# Editing a minibinder against a DNA transposition protein

Our target was a DNA transposition protein from Pseudomonadota.

Target sequence: MNGIQLHDLPESAQNIVRLIGIGKALRLIERLGGTTFPVAKGLTRMGQARYELLAEVIGMDASDTLTAEYGGETLYVPSCKAALRRVRDRAIHTRFDAMVKGGHSANGAVAELALEHKISDRRIWDILKVLPDSQDVQQTLF

Starting binder sequence: MRELEIDAKEAMRRFKEKGGKDFPEWGIEDARAFKEFMREVLRKQGYTEEEARDGIAILIKQLFKLEEEKQ

Structure prediction before any mutation:
């Protein structure tokens, strides 16, 4: 087995990743992981307030997507940030290799990945320096 | 980011002192007012804009936890 895969994560995490992408899903799980979140349709005052707070965490586009899927329901936000980070890091490695093989400069590939995942170029380089799931983060980071 | 110096209970206390409503009474304008209020508070404490956004997310999680405890 090549390390933890998306299908190894809780089904709720898989659904969230499918709906809003791995970057926004990781942000949600990092901030709201381990909570039960009532996703409102925005019909009540509290529902509108909850939508606004959700949008602060994951942005309006992702909030709209989750509201469309889960509006009026309770969303369990799983506590699996470490596992999802490893899935993200593997995806970054794969994308970087494909981009460079396809003709991107290394710096150009890193810049695109940083924008896509909403982390700094330095963080992308740190991820690329080590394999996912086997990293001793303290020794390989600045 | 460095650990927050304020939790959600203290944040709500300060928000209500400024005329804000208690969490169960919020509509969209109240949620927006709370976020803007806390953004300024955290900025004055020396957090960057990104750090303040992360701090607001922490406070949001605490607010939902407090509301869940009342149910």
């Amino acid at each position: 087995m090549n390390g933890i895969q998306l299908h190894d994560l809780p089904e709720s995490a898989q659904n969230i990743v499918r709906l809003i992408g791995i970057g926004k899903a990781l942000r949600l799980i990092e901030r709201l992981g381990g909570t039960t979140f009532p996703v409102a349709k925005g019909l009540t005052r509290m529902g509108q307030a909850r939508y606004e707070l959700l949008a602060e965490v994951i942005g309006m586009d992702a909030s709209d997507t989750l509201t469309a899927e889960y509006g009026g329901e309770t969303l369990y936000v799983p506590s699996c940030k470490a596992a999802l980070r490893r899935v993200r890091d593997r995806a970054i490695h794969t994308r970087f290799d494909a981009m460079v093989k396809g003709g991107h400069s290394a710096n150009g590939a890193v810049a695109e990945l940083a924008l896509e995942h909403k982390i700094s170029d330095r963080r992308i380089w740190d991820i690329l320096k080590v394999l996912p799931d086997s990293q001793d983060v303290q020794q390989t980071l600045f | 980011m460095r650990e927050l110096e304020i939790d959600a209970k203290e944040a709500m206390r300060r928000f209500k002192e400024k005329g804000g409503k208690d969490f169960p009474e919020w509509g969209i304008e109240d949620a927006r007012a709370f976020k803007e209020f806390m953004r300024e508070v955290l900025r004055k404490q020396g957090y960057t804009e990104e750090e303040a956004r992360d701090g607001i997310a922490i406070l949001i999680k605490q607010l939902f936890k407090l509301e869940e405890e009342k149910q």

Every structure and every binding outcome here was predicted by computation, and none was measured.

## 1. Glutamate in place of Arg32

We began with glutamate in place of Arg32, in the binder's second helix. The starting design had no reliable placement on the target, so the arginine had no known partners. Predicted affinity fell relative to that design, which remained the running best. The variant could not be placed either, leaving the cost of reversing the charge unexplained.

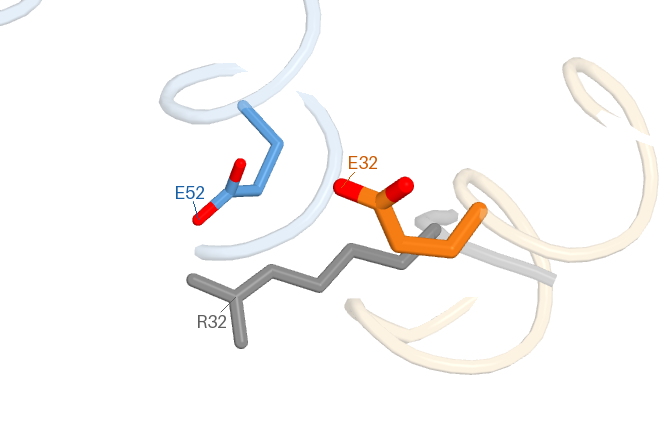
Glutamate in place of binder Arg32, near target Glu52, with the old side chain gray, the new one orange and target residues blue. Each close-up shows one of several predicted models, with close polar atoms joined by dashes; the text follows the consensus of the predictions, so the two can differ.

## 2. Glutamine in place of Gly27

Next came glutamine in place of Gly27, a binder loop residue with no assignable contacts. This variant was predicted to perform worse than the running best, and its position remained uncertain. Glycine permits backbone turns that other residues resist, so the loop may have needed that freedom.

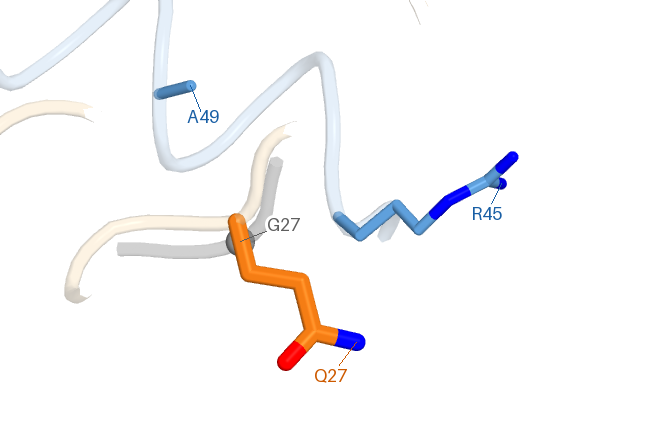
Glutamine in place of binder Gly27, with target Arg45 and Ala49.

## 3. Lysine in place of Pro24

In the same loop, we had lysine in place of Pro24, whose partners were also unknown. Predicted affinity was retained from the running best. Trading a rigid ring for a flexible, charged chain still gave no dependable complex, and the proline stayed.

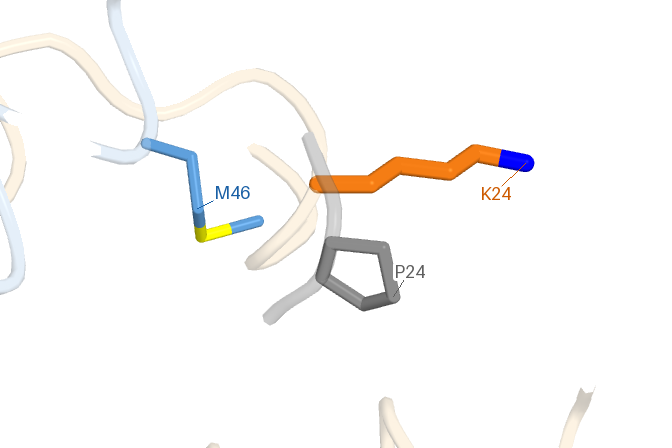
Lysine in place of binder Pro24, with target Met46.

## 4. Leucine in place of Trp26

Then came leucine in place of Trp26, another loop residue of the still unplaced binder. The variant was expected to bind less avidly than the running best. Leucine offers less nonpolar surface than tryptophan, which may have mattered, but without a settled complex we could not say where.

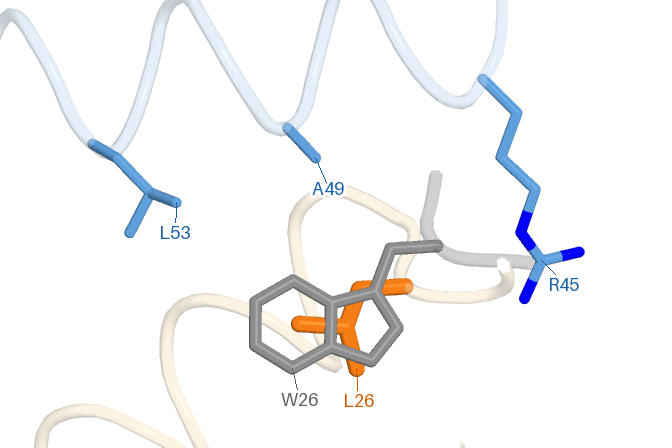
Leucine in place of binder Trp26, with target Arg45, Ala49 and Leu53.

## 5. Alanine in place of Glu68

We moved to the binder's third helix, with alanine in place of Glu68, again without known contacts. When this edit was modeled, the complex was stabilized, and the variant became the running best.

We now had an interface to look at, yet Ala68 itself made no consistent contact with the target. Alanine favors helices, so the effect may have been indirect.

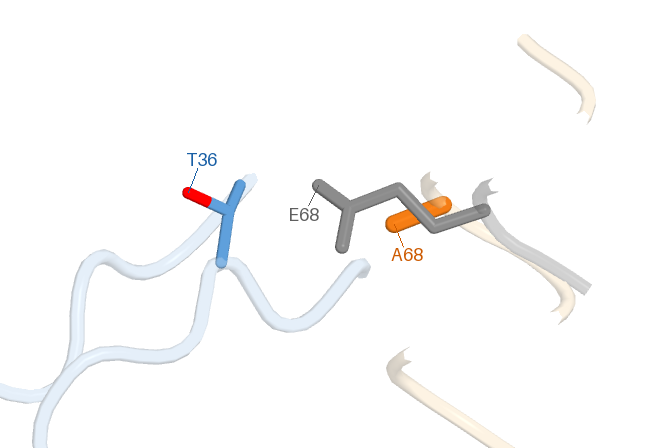
Alanine in place of binder Glu68, with target Thr36.

## 6. Tyrosine in place of Ala31

Consider tyrosine in place of Ala31. This alanine, in the binder's second helix, nestled against Ala49, Glu52 and Leu53 on a target helix. The variant was predicted to lose a great deal of affinity, and it no longer docked reliably. Where helices meet this closely, there was probably no room for an aromatic ring.

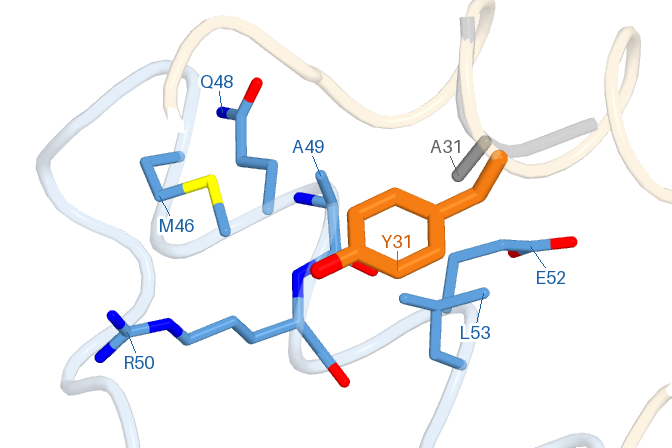
Tyrosine in place of binder Ala31, overlaid on the earlier pose, with target Met46, Gln48, Ala49, Arg50, Glu52 and Leu53.

## 7. Proline in place of Ile28

At the start of that binder helix came proline in place of Ile28, which leaned on the target's Gln48 and Glu52. Predicted affinity rose, making this variant the running best.

Pro28 lay against target Arg45 and Gln48. Binder Lys35 exchanged its packing on target Glu52 for a hydrogen bond to that residue's backbone, while binder Glu25 lost its backbone hydrogen bond to target Arg45. Proline often suits a helix's first turn, and it may have steadied this one.

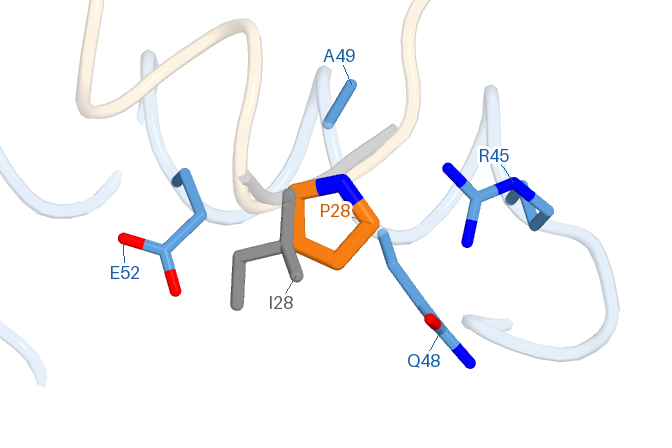
Proline in place of binder Ile28, with target Arg45, Gln48, Ala49 and Glu52.

## 8. Serine in place of Ala31

Now take serine in place of Ala31, whose methyl group still met the target's Ala49, Glu52 and Leu53. The variant performed far worse than the running best in the prediction.

Of those partners, Ser31 kept only Leu53. Binder Arg32 stopped packing against target Glu52, and binder Lys35 lost its salt bridge and hydrogen bond to it. Binder Phe23 gained packing and a backbone hydrogen bond with target Arg50, without making up the loss. Serine is small, so size alone was probably not enough: this snug spot seemed to disfavor a polar hydroxyl too.

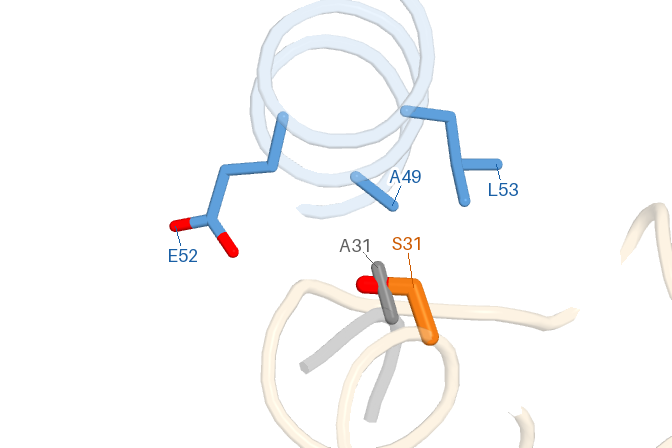
Serine in place of binder Ala31, with target Ala49, Glu52 and Leu53.

## 9. Histidine in place of Arg32

One position along, we had histidine in place of Arg32, which now rested on target Glu52 and formed a salt bridge with it. Computed affinity held about level, and the running best stood.

His32 had no lasting target contact, but binder Phe23 now touched target Arg50, and binder Ile56 touched target Glu56. Either those contacts compensated, or the salt bridge had contributed little.

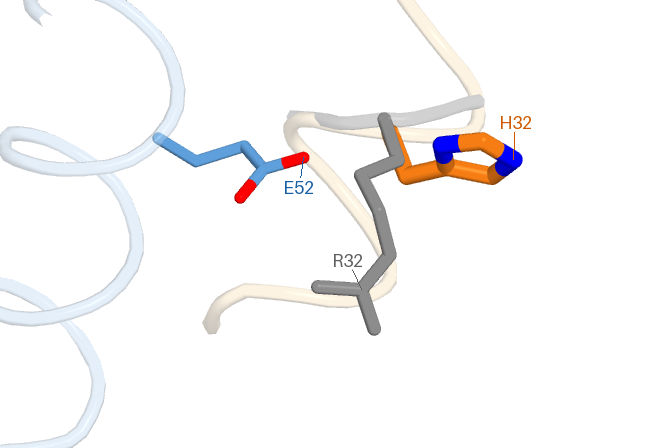
Histidine in place of binder Arg32, with target Glu52.

## 10. Glutamate in place of Ala68

Glutamate in place of Ala68 restored the binder's original residue where alanine only grazed target Thr36. The variant was expected to bind about as avidly as the running best, so alanine stayed.

Glu68 just brushed target Thr35 and Thr36. Binder Lys61 and Lys65 stopped packing on Thr35, while binder Phe23, Ile56 and Lys61 picked up target Arg50, Glu56 and Arg31, respectively. With Pro28 present, alanine's earlier advantage was no longer evident, which argued against a direct binding role.

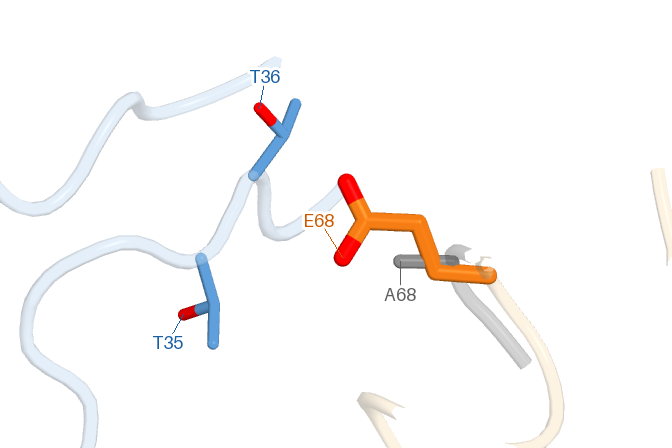
Glutamate in place of binder Ala68, the old binder overlaid on the new pose, with target Thr35 and Thr36.

## 11. Asparagine in place of Arg39

Farther down the binder's second helix came asparagine in place of Arg39, which formed a salt bridge with target Glu56. The modeled complex was destabilized relative to the running best.

Asn39 found no stable partner on the target, and binder Lys35 lost its hydrogen bond to the backbone of target Glu52. A short, neutral side chain presumably could not replace a long, positive one beside this acidic surface.

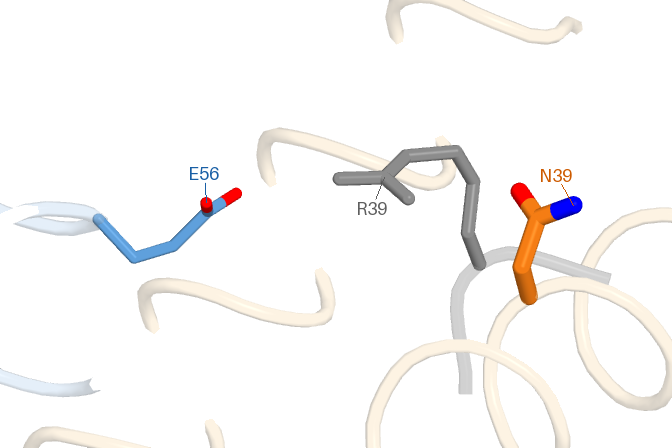
Asparagine in place of binder Arg39, with target Glu56.

## 12. Valine in place of Lys61

In the binder's third helix, we had valine in place of Lys61. The lysine lay along target Leu32 and Thr35 and hydrogen-bonded to the backbone of target Gly33. The variant was predicted to keep about the same affinity, and it was not carried forward.

Val61 met target Arg31, Leu32 and Val57, and binder Phe23 reached target Arg50. Meanwhile, binder Lys35 lost its hydrogen bond to target Glu52, and binder Arg39 its salt bridge to target Glu56. New packing may have balanced the lost polar contacts.

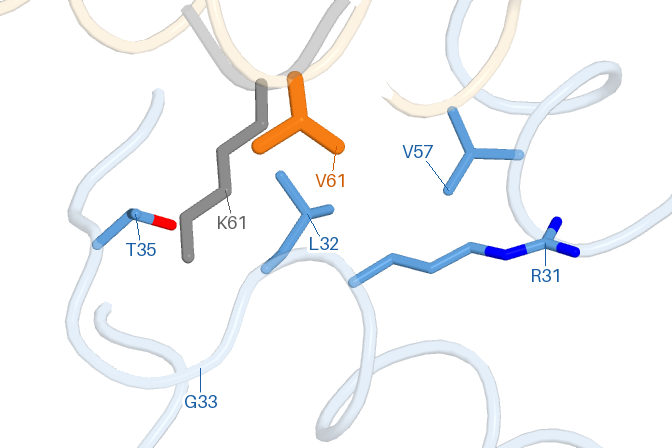
Valine in place of binder Lys61, with target Arg31, Leu32, Gly33, Thr35 and Val57.

## 13. Leucine in place of Ala31

Next was leucine in place of Ala31, the binder residue facing target Ala49, Glu52 and Leu53. Predicted affinity fell sharply, and no trustworthy complex emerged. Leucine is nonpolar like alanine, but much larger. Together with tyrosine and serine, it suggested that this position needed to be both small and nonpolar.

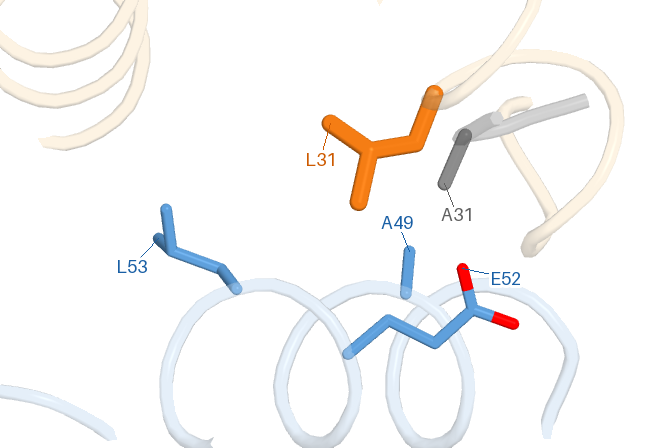
Leucine in place of binder Ala31, with target Ala49, Glu52 and Leu53.

## 14. Tyrosine in place of Phe23

Back in the binder's loop, we had tyrosine in place of Phe23, whose ring sat against target Leu53. The variant was predicted to outperform the running best, and it took over that role.

Tyr23 held on to Leu53 and also reached target Met46. The slightly longer side chain may have covered more of this nonpolar patch. No hydrogen bond from its hydroxyl to the target appeared.

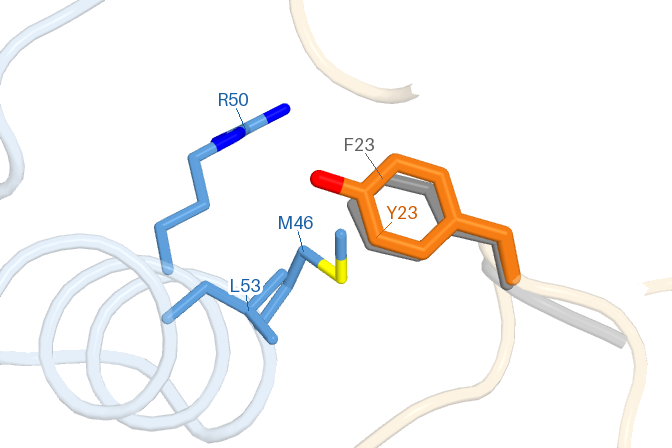
Tyrosine in place of binder Phe23, with target Met46, Arg50 and Leu53.

## 15. Arginine in place of Ala57

Then came arginine in place of Ala57, in the binder's third helix, where alanine touched target Val57. Predicted affinity improved, and this variant became the running best.

Arg57 preserved the Val57 contact and added a hydrogen bond to the backbone of target Glu56. It also came near the target's positively charged Arg31, but the new bond apparently outweighed any repulsion.

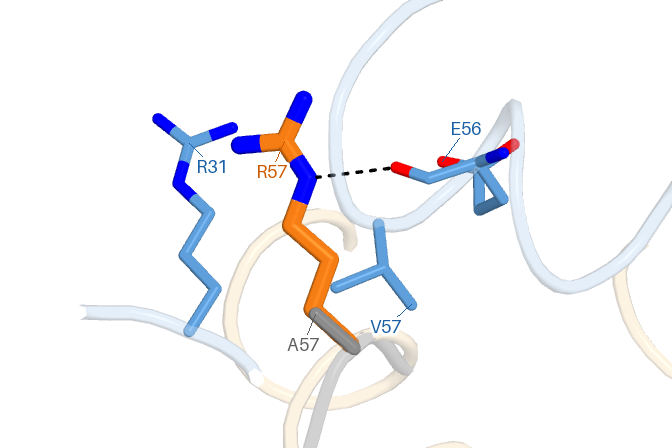
Arginine in place of binder Ala57, with target Arg31, Glu56 and Val57.

## 16. Methionine in place of Ile60

A turn along that helix, we had methionine in place of Ile60, which fitted against target Leu53, Glu56 and Val57. The variant was expected to bind far less avidly than the running best, and its placement became uncertain. Both residues are nonpolar, so shape was the likely issue: flexible methionine may not have reproduced the fit of compact, branched isoleucine.

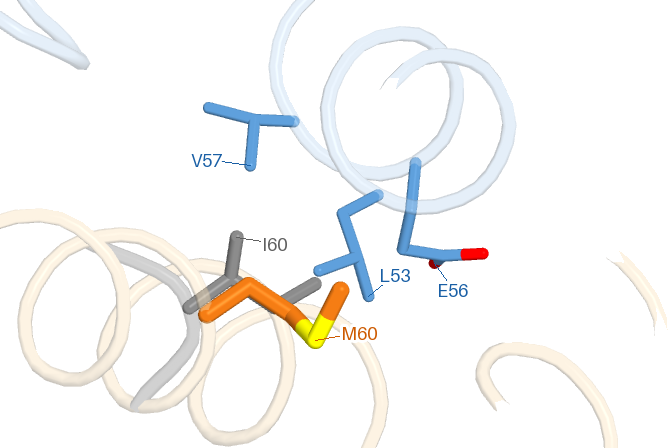
Methionine in place of binder Ile60, overlaid on the earlier pose, with target Leu53, Glu56 and Val57.

## 17. Histidine in place of Lys35

Consider histidine in place of Lys35. This binder lysine formed salt bridges with target Glu52 and Glu56 and lay against the latter. When the edit was modeled, the complex was greatly destabilized, with no dependable arrangement left. Histidine is shorter and mostly uncharged at neutral pH, so it probably could not link those glutamates.

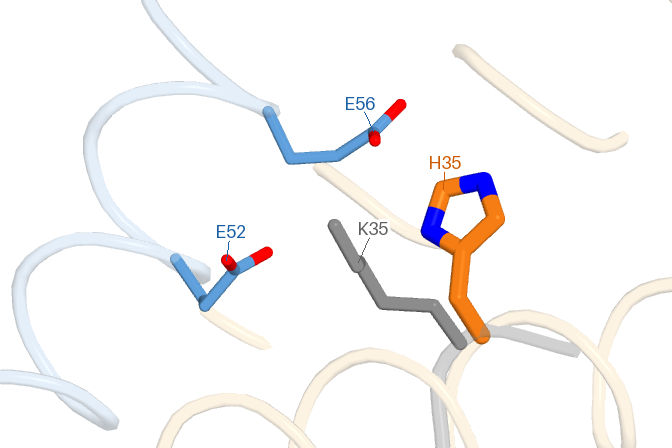
Histidine in place of binder Lys35, overlaid on the earlier pose, with target Glu52 and Glu56.

## 18. Asparagine in place of Arg32

We then had asparagine in place of Arg32, which still packed and paired with target Glu52. The variant was predicted to lose much of its affinity, and it could not be reliably positioned.

Losing the salt bridge seemed an incomplete explanation, since histidine had been tolerated here in an earlier design. Asparagine's poor fit to helices may have contributed, but the contacts did not settle the question.

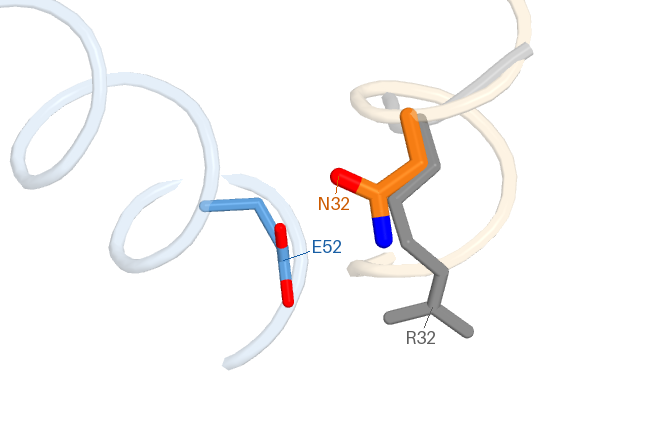
Asparagine in place of binder Arg32, overlaid on the earlier pose, with target Glu52.

## What the predictions favored

The best design overall came from variant 15 and carried Tyr23, Pro28, Arg57 and Ala68. It was predicted to bind far better than the start, through a well-defined interface.

Final binder sequence: MRELEIDAKEAMRRFKEKGGKDYPEWGPEDARAFKEFMREVLRKQGYTEEEARDGIRILIKQLFKLEAEKQ

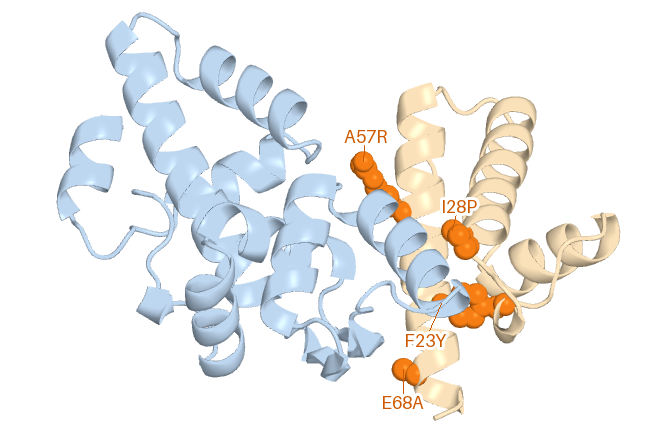
The whole final complex, with the target pale blue, the binder pale orange and side chains that differ from the start as orange spheres.

The predictions favored close nonpolar packing around the target's Leu53. That meant tiny alanine at binder position 31, branched isoleucine at 60, and aromatic loop residues, Trp26 and Tyr23, the latter extending to target Met46. Binder Phe64, never edited, joined Leu53 to target Leu32 and Phe37.

Beside that patch, the target's Glu52 and Glu56 favored long, positive side chains, most clearly binder Lys35. Arginine was preferred at binder position 39, although its salt bridge was absent from the final model, and at 32, where histidine was once tolerated. At the edges, binder Pro28 met target Arg45 and Gln48, and binder Arg57 reached the backbone of target Glu56. Binder Glu29 and Glu67 paired with target Arg45 and Arg50, respectively, though neither was tested. Binder positions 61 and 68 appeared more forgiving.

Above all, the predictions argued against bulk or polarity at binder position 31, methionine at 60, histidine at 35 and asparagine at 32.